Antibody Fv variants against antibiotic biosynthesis monooxygenase

The target is antibiotic biosynthesis monooxygenase from Leptolyngbyales: MTDFNDCLNHRIAQVAIGEFHAGTFAEAKRLYDEAVSTYGEGFKEAYLLQEQGTDKGISVILWDSEDSMKANVNDAYKSILKKLLPLFVSPPSLRTYEVVSEVRASEAEESQAEASKV

The starting Fv, numbered sequentially along each chain, is: VH: QVQLQQSGPRLVRPSQTLSLTCAISGDSVSNVLYYWSWIRQSPSRGLEWLGRTYILRDVINDYAVSVKSRITVNPDTSRNQFTLQLNSVTPEDTALYYCARAYVLPWDSDDEKLFYWGQGTLVTVSS VL: QSALTQPASVSGSPGQSITISCTGTSSDVEDLNSVNWYQQHPDKAPKVLLYEVSKRPSGVSSRFSGSKSGNTASLTISGLQAEDQADYHCSSELNPTEIVFGGGTKLTVL

Modelled complex:
């Protein structure tokens, strides 16, 4: 029996919080999407959040491990980061968290799908 | 490999301005991945972070509260260097002054690039 | 005077483990990822030993380890060696834009 919950003990969330110069959020989103597109092995998912009506943003990126996150810091990523950083009014904060709980809505759907096998 | 080469006078008289230069090779002062910092060390105070400069769209400077009224740190992209100016010095400003390069984001694991120090310049403030 | 307090000196014998503490006065250790440790031999610039509390740069021996509990960060040196005799400094972000150093700890290897 494979226990998918065991993988959660190693997952890493990389969280960045910052504020962009007025009028630059659309370009920041474009560069963010481009940076995420460079990610390979170990990348799981990414969210860029905007506080509505402001230029404040939060990025959450999920990784299999800290090692995989660090392995994706390469020249392609750094090149895009050099274009993205100037759009911030000041350097964003960046912190790494261990994912200690994850609950997905699709777990109920997966159980339903398994039970419906004929 | 980055190199930080410090220069400037070793003796400064009280009430004058202490001025030091940190020349950069192997990197650029405009590299948005790094802060460019000044730190000093004395027997009585130990290590003291003085301030840093950082070039984004604009030049961003952050200074320690203890010296904020007297300090200026300036990048110079044409000469690829950054400077320290500390006004109205007293003998208590006598110290070994270091420039340093510090990474802006903490997730890069390259050990020598996380915080890279210059060679140090001993500056004496006395009559 | 520093917002970070370190013991002035620590000593140990070769092969022993020793621990150096770095204790904040309330708000100066607000970021668990911001505590750094530096080693400084006589007449040399400091060099990074640990960053973000416990992370070890490549090239730094696994004998050096770090931890944090509450407002106290700790550097542990296992298998103490003669070349470990040096000054050790901690730093932390006082706020997002200002860094503070501890007063430093002289380690003597007996």
């Amino acid at each position: 029996m494979t226990d998918f919950n065991d993988c959660l003990n190693h997952r890493i969330a990389q969280v960045a919080i910052g504020e962009f110069h007025a009028g630059t959020f659309a370009e920041a989103k474009r560069l963010y999407d481009e940076a995420v597109s460079t990610y390979g092995e170990g990348f799981k998912e990414a969210y860029l959040l905007q506080e509505q009506g402001t230029d404040k943003g939060i990025s959450v990126i999920l990784w299999d491990s800290e090692d995989s996150m660090k392995a994706n810091v390469n020249d392609a990523y750094k090149s895009i980061l050099k274009k993205l950083l100037p759009l911030f009014v000041s350097p964003p904060s960046l912190r790494t968290y261990e994912v200690v709980s994850e609950v997905r809505a699709s777990e109920a759907e997966e159980s339903q799908a398994e039970a419906s096998k004929v | 490999q980055v190199q930080l080469q410090q220069s400037g006078p070793r003796l400064v008289r009280p009430s004058q301005t202490l001025s030091l230069t940190c020349a950069i090779s192997g990197d650029s002062v405009s590299n948005v991945l790094y802060y460019w910092s000044w730190i000093r060390q004395s027997p009585s105070r130990g290590l003291e972070w003085l301030g840093r400069t950082y070039i984004l769209r604009d030049v961003i400077n952050d200074y320690a509260v203890s010296v904020k009224s007297r300090i200026t740190v300036n990048p110079d992209t044409s000469r690829n260097q950054f400077t320290l100016q500390l006004n109205s010095v007293t003998p208590e400003d006598t110290a070994l002054y270091y420039c340093a390069r510090a990474y802006v984001l903490p997730w890069d694991s390259d050990d020598e690039k996380l915080f890279y120090w210059g060679q140090g310049t001993l500056v004496t403030v006395s009559s | 005077q520093s917002a970070l307090t370190q013991p002035a000196s620590v000593s140990g014998s070769p092969g022993q483990s020793i621990t150096i503490s770095c204790t904040g006065t309330s708000s100066d250790v607000e970021d668990l990822n911001s505590v750094n440790w530096y080693q400084q031999h006589p007449d040399k610039a400091p060099k990074v030993l640990l960053y973000e509390v416990s992370k070890r740069p490549s090239g730094v021996s696994s004998r050096f380890s770090g931890s944090k509990s509450g407002n106290t960060a700790s550097l542990t040196i296992s298998g103490l060696q003669a070349e470990d005799q040096a000054d050790y400094h901690c730093s932390s972000e006082l706020n997002p834009t200002e860094i503070v150093f501890g007063g430093g700890t002289k380690l003597t290897v007996l």

All structures and outcomes here come from computational prediction and scoring, and none has been checked by experiment.

1. Heavy R57Q, in CDR-H2, is predicted to be neutral. Arginine rests against H21 in a target loop, and glutamine does the same. Both side chains are flexible and end in a polar group, so the positive charge seems dispensable in this setting. With nothing gained, the starting sequence remains the best design so far.

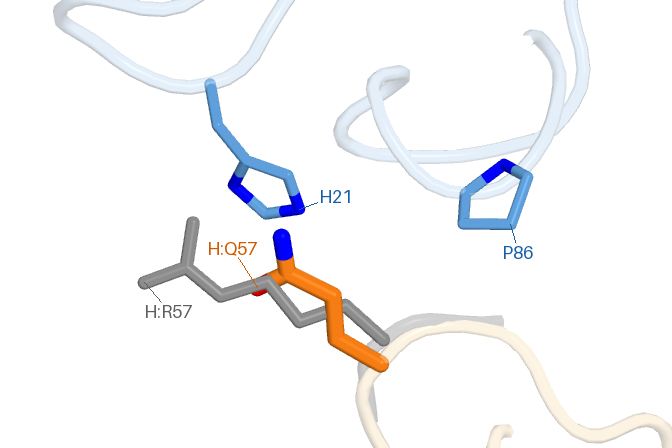
Heavy R57Q is shown near target H21 and P86, with the old side chain in gray, the new one in orange and target residues in blue. Each close-up shows one of several predicted models, with close polar atoms joined by dashes; the discussion ignores those that don't recur across predictions.

2. Heavy W107L, in CDR-H3, is predicted to bind better. Tryptophan lies against target V73, Y77 and L94, whereas leucine reaches only V73. Losing contacts does not explain an improvement, though the bulky indole may be harder to accommodate than a smaller hydrophobic side chain. The mutation is carried forward.

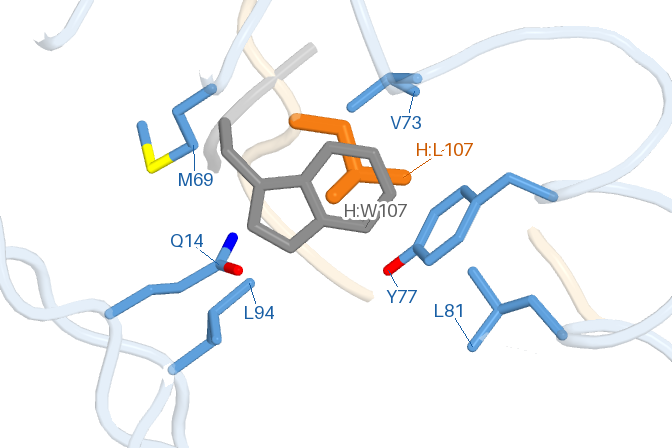
Heavy W107L is shown with target residues including V73, Y77 and L94.

3. Heavy L56R, in CDR-H2, is far inferior by the score to the best design so far. Leucine sits against target L85, P86 and S90, and arginine holds on to P86 alone. The target's leucine and proline side chains offer nothing to balance a charge, which probably makes this a poor place for a guanidinium group. Heavy L56 stays.

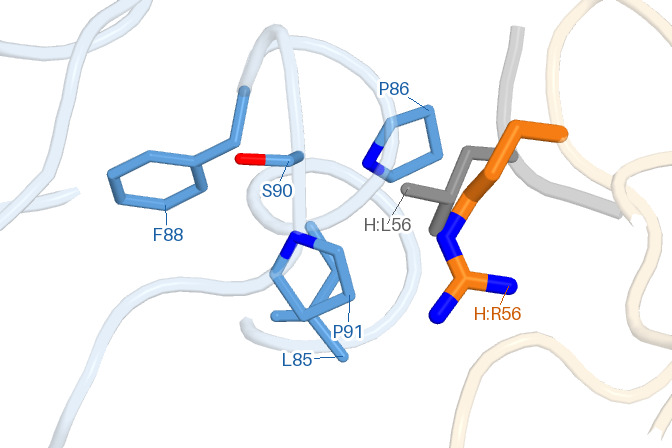
Heavy L56R is shown beside target L85, P86, F88, S90 and P91.

4. Heavy L105K, in CDR-H3, is predicted to be strongly deleterious. Leucine spans target L81 in a helix and L94 in a strand, while lysine merely grazes target L85, P92 and L94. A salt bridge appears between heavy D110 and target K70, but it does not make up the difference. The likely cost is trading hydrophobic packing for a charge in nonpolar surroundings, and the mutation is dropped.

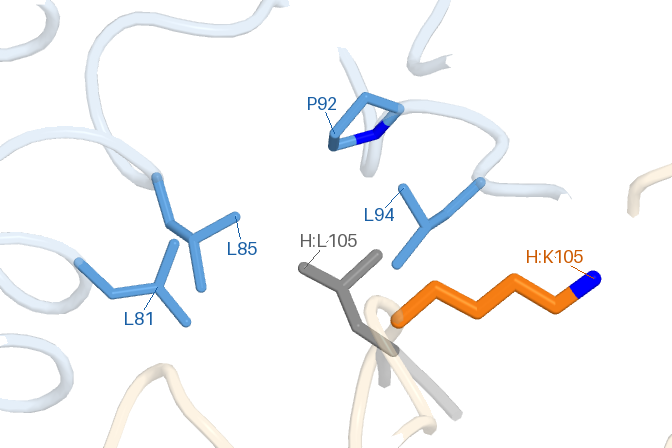
Heavy L105K is shown among target L81, L85, P92 and L94.

5. Heavy L33F, in CDR-H1, is superior by the score. Leucine touches target L81 and K82, and phenylalanine keeps these while extending to K78 and L85 along the same helix face. The ring plausibly suits a surface built from leucines and the hydrocarbon stems of lysines. Nearby, heavy L105 exchanges target L81 for L85. The best design so far now carries heavy L33F and W107L.

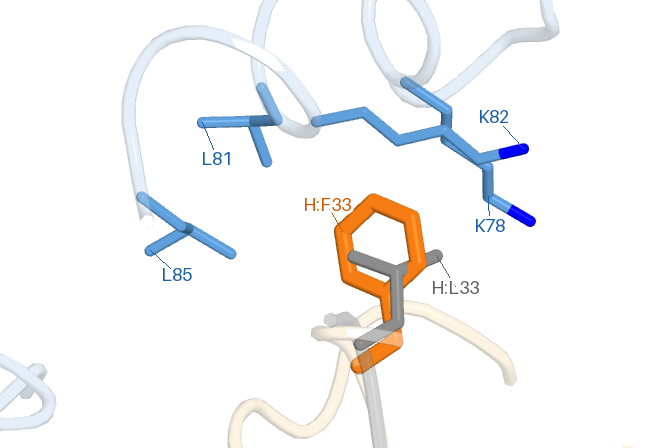
Heavy L33F is shown against target K78, L81, K82 and L85.

6. Heavy R57Y is predicted to bind much worse. Tyrosine contacts target H21 just as arginine does, so the visible differences lie elsewhere: heavy L105 loses target L85, and heavy K113 comes close to target K78, another positive charge. A rigid ring at this position may shift how the Fv sits on the target. Arginine is retained.

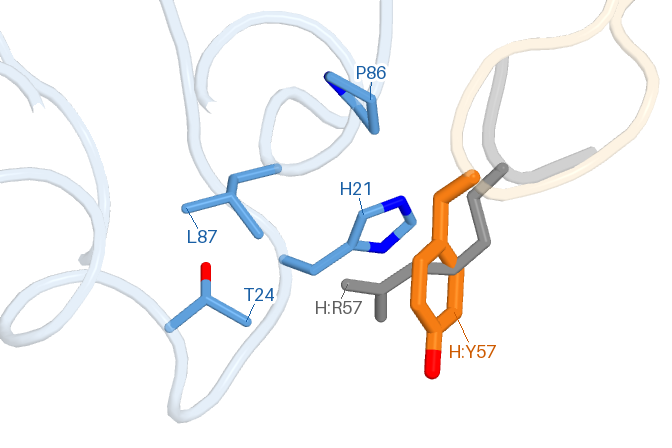
Heavy R57Y is shown with target H21, T24, P86 and L87.

7. Heavy R57I is far inferior by the score. The contact with target H21 again survives, but neighbouring heavy L56 parts from target L85. Isoleucine is branched near the backbone and has no polar tip, and either feature could unsettle this part of CDR-H2. Simply touching target H21 appears to be insufficient, and the mutation is not kept.

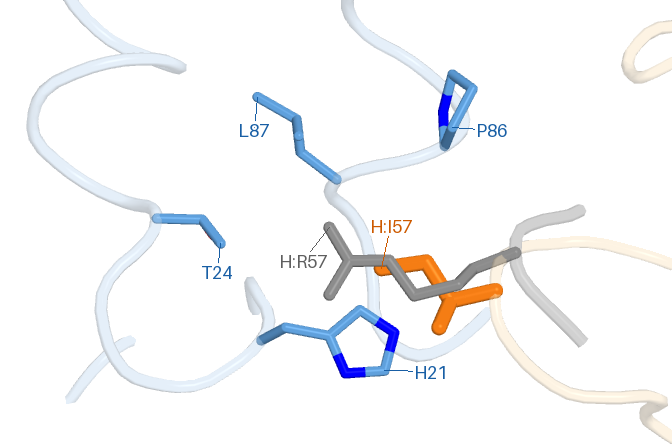
Heavy R57I is shown near target H21, T24, P86 and L87.

8. Heavy F33W is predicted to be deleterious. Tryptophan meets target K78, L81, K82 and L85, exactly the partners of phenylalanine, while heavy L105 loses its contact with target L85. The larger ring therefore reaches nothing new and may crowd the adjacent CDR-H3 packing. Phenylalanine stays, having outranked both a smaller and a larger side chain.

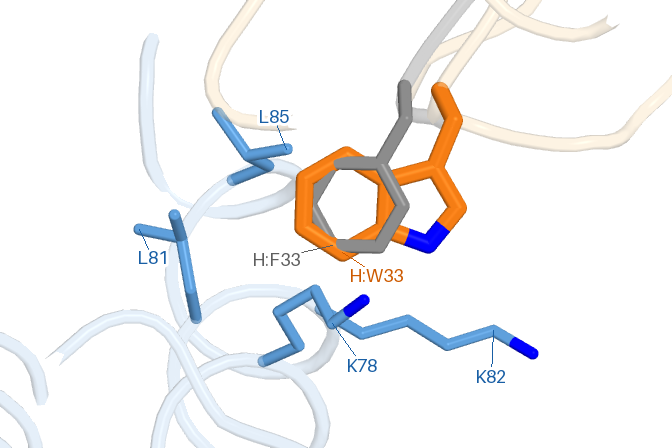
Heavy F33W is shown alongside target K78, L81, K82 and L85.

9. Heavy R57N is predicted to bind worse. Asparagine gives up the packing against target H21 and instead forms a hydrogen bond to the backbone of target P86. Taken with glutamine, tyrosine and isoleucine, this suggests that the position needs length and flexibility as well as a polar end, although glutamine was compared in an earlier background. The best design so far keeps arginine.

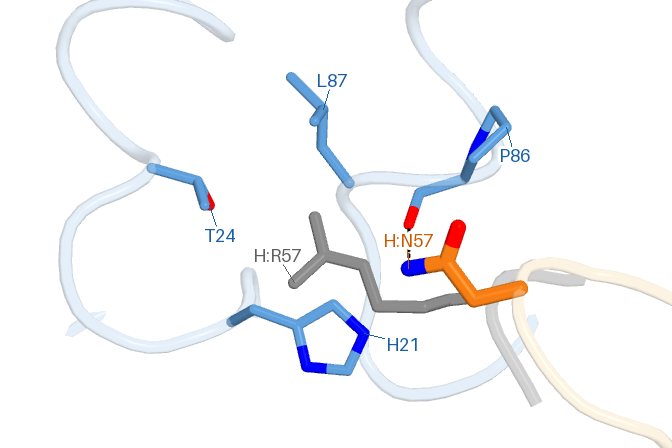
Heavy R57N is shown beside target H21, T24, P86 and L87.

10. Heavy Y35L in CDR-H1 and heavy L105H in CDR-H3 are together predicted to be strongly deleterious. Heavy Y35 lies against target P91, whereas the shorter leucine finds no lasting partner. Histidine at heavy 105 keeps target L94 but loses L85. Elsewhere, heavy L56 picks up target P91, and the salt bridge from light D31 to target R95 breaks. Poorer hydrophobic packing at either mutated site could be responsible, and this design cannot separate the two. Neither mutation is kept.

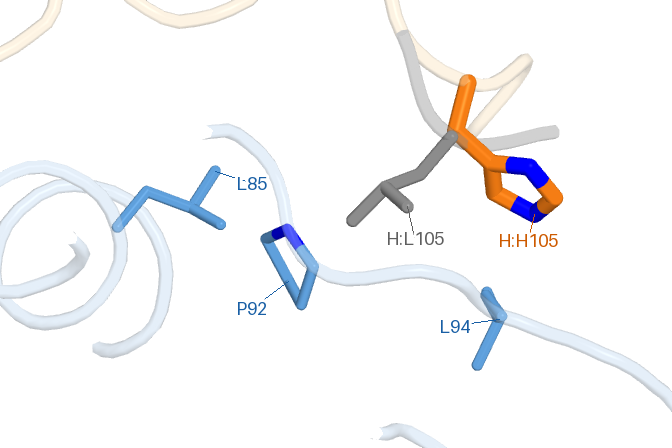
Heavy L105H is shown with target L85, P92 and L94.

11. Heavy Y54R, in CDR-H2, is predicted to bind much worse. Both residues touch target P91, but an aromatic face generally stacks well on a proline ring, and a flexible charged chain is probably a poor substitute. In addition, heavy L56 loses target S90, heavy L105 loses target L85, and heavy K113 approaches the like charge of target K78. Tyrosine stays.

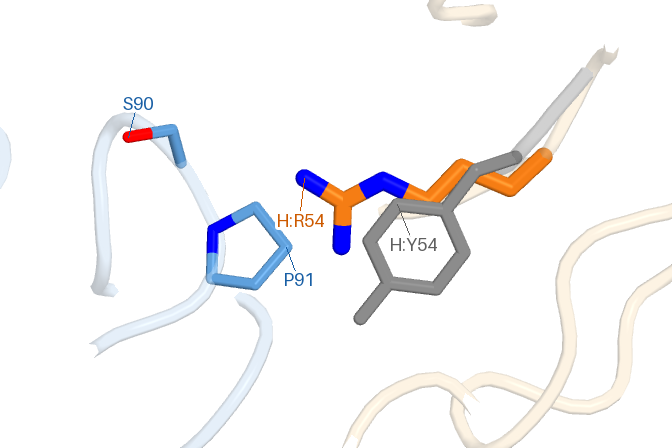
Heavy Y54R is shown next to target S90 and P91.

12. Light N33K, in CDR-L1, is about level by the score with the best design so far. Asparagine rests against target R95, lysine only brushes it, and the salt bridge between light D31 and target R95 disappears. A lysine would be expected to avoid an arginine, yet the lack of a clear penalty suggests that these light chain contacts contribute little. The mutation is not carried forward.

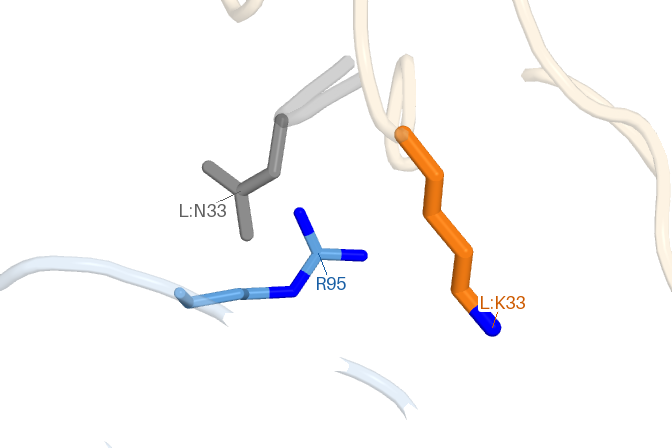
Light N33K is shown near target R95, with the old binder laid onto the new pose.

13. Heavy L56G in CDR-H2 and heavy Y103A in CDR-H3 are together predicted to be beneficial. Leucine at heavy 56 contacts target L85, P86 and S90, while glycine only skims P86. Heavy 103 has no consistent target contact as either tyrosine or alanine. The contacts do not account for the gain. Removing bulk might let the loops settle more comfortably, but neither mutation is tested alone, so neither can take the credit. Both join the best design so far.

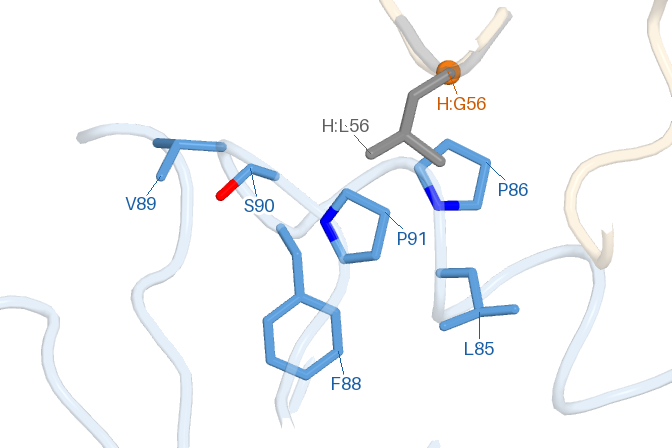
Heavy L56G is shown with target residues including L85, P86, S90 and P91.

14. Heavy V104M, in CDR-H3, is predicted to be neutral. Valine touches target P91, and the longer methionine also reaches target L85 and P92, while light N33 loses its contact with target R95. The added packing may be offset by the cost of ordering a more flexible side chain. Valine is retained.

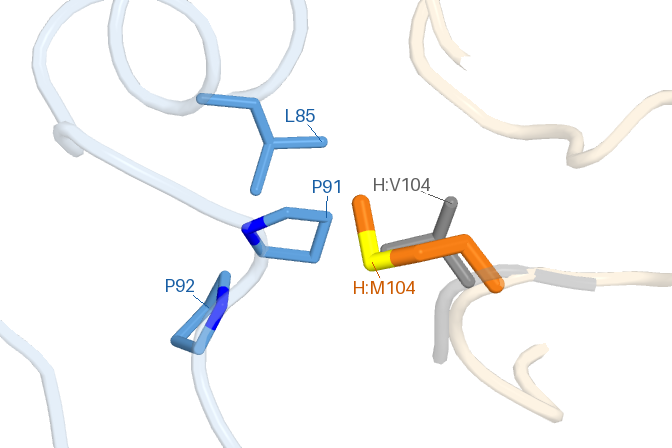
Heavy V104M is shown among target L85, P91 and P92.

The best design overall is design 13, which carries heavy L33F, L56G, Y103A and W107L. It is far superior to the start by the score, and its interface is predicted with confidence. Its sequence is: VH: QVQLQQSGPRLVRPSQTLSLTCAISGDSVSNVFYYWSWIRQSPSRGLEWLGRTYIGRDVINDYAVSVKSRITVNPDTSRNQFTLQLNSVTPEDTALYYCARAAVLPLDSDDEKLFYWGQGTLVTVSS VL: QSALTQPASVSGSPGQSITISCTGTSSDVEDLNSVNWYQQHPDKAPKVLLYEVSKRPSGVSSRFSGSKSGNTASLTISGLQAEDQADYHCSSELNPTEIVFGGGTKLTVL

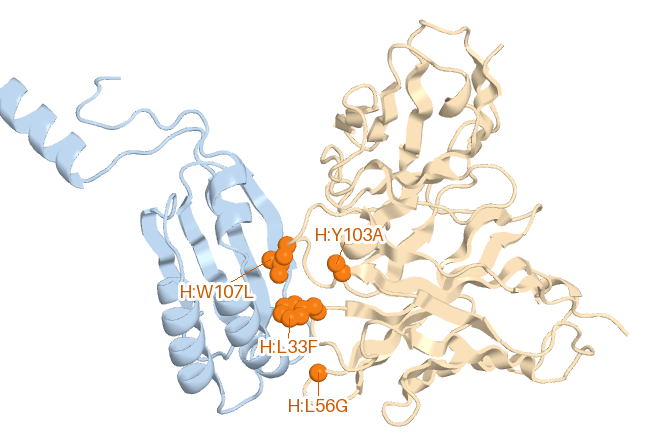
The whole final complex is shown with the target in pale blue, the binder in pale orange and the side chains that differ from the start as orange spheres.

The predictions favor a largely hydrophobic interface carried by the heavy chain. Against the target helix face of K78, L81, K82 and L85, they prefer phenylalanine at heavy 33 to leucine or tryptophan, with heavy V32 alongside. Heavy 105 appears to need a nonpolar side chain such as leucine against target L94. Target P91 is surrounded by heavy Y35, Y54 and V104, where the case for an aromatic ring is clearest at heavy 54 and methionine is tolerated at heavy 104. Beside target H21, heavy 57 does best with a long, flexible, polar side chain, and in the final model its arginine also forms a hydrogen bond to that histidine.

Smaller residues are favored at heavy 107 and, as a pair, at heavy 56 and 103, even though contacts are given up. The light chain contacts with target R95 seem secondary. The predictions argue against positive charge at heavy 54, 56 and 105, against short, branched or aromatic replacements at heavy 57, and against adding bulk merely to touch more of the target.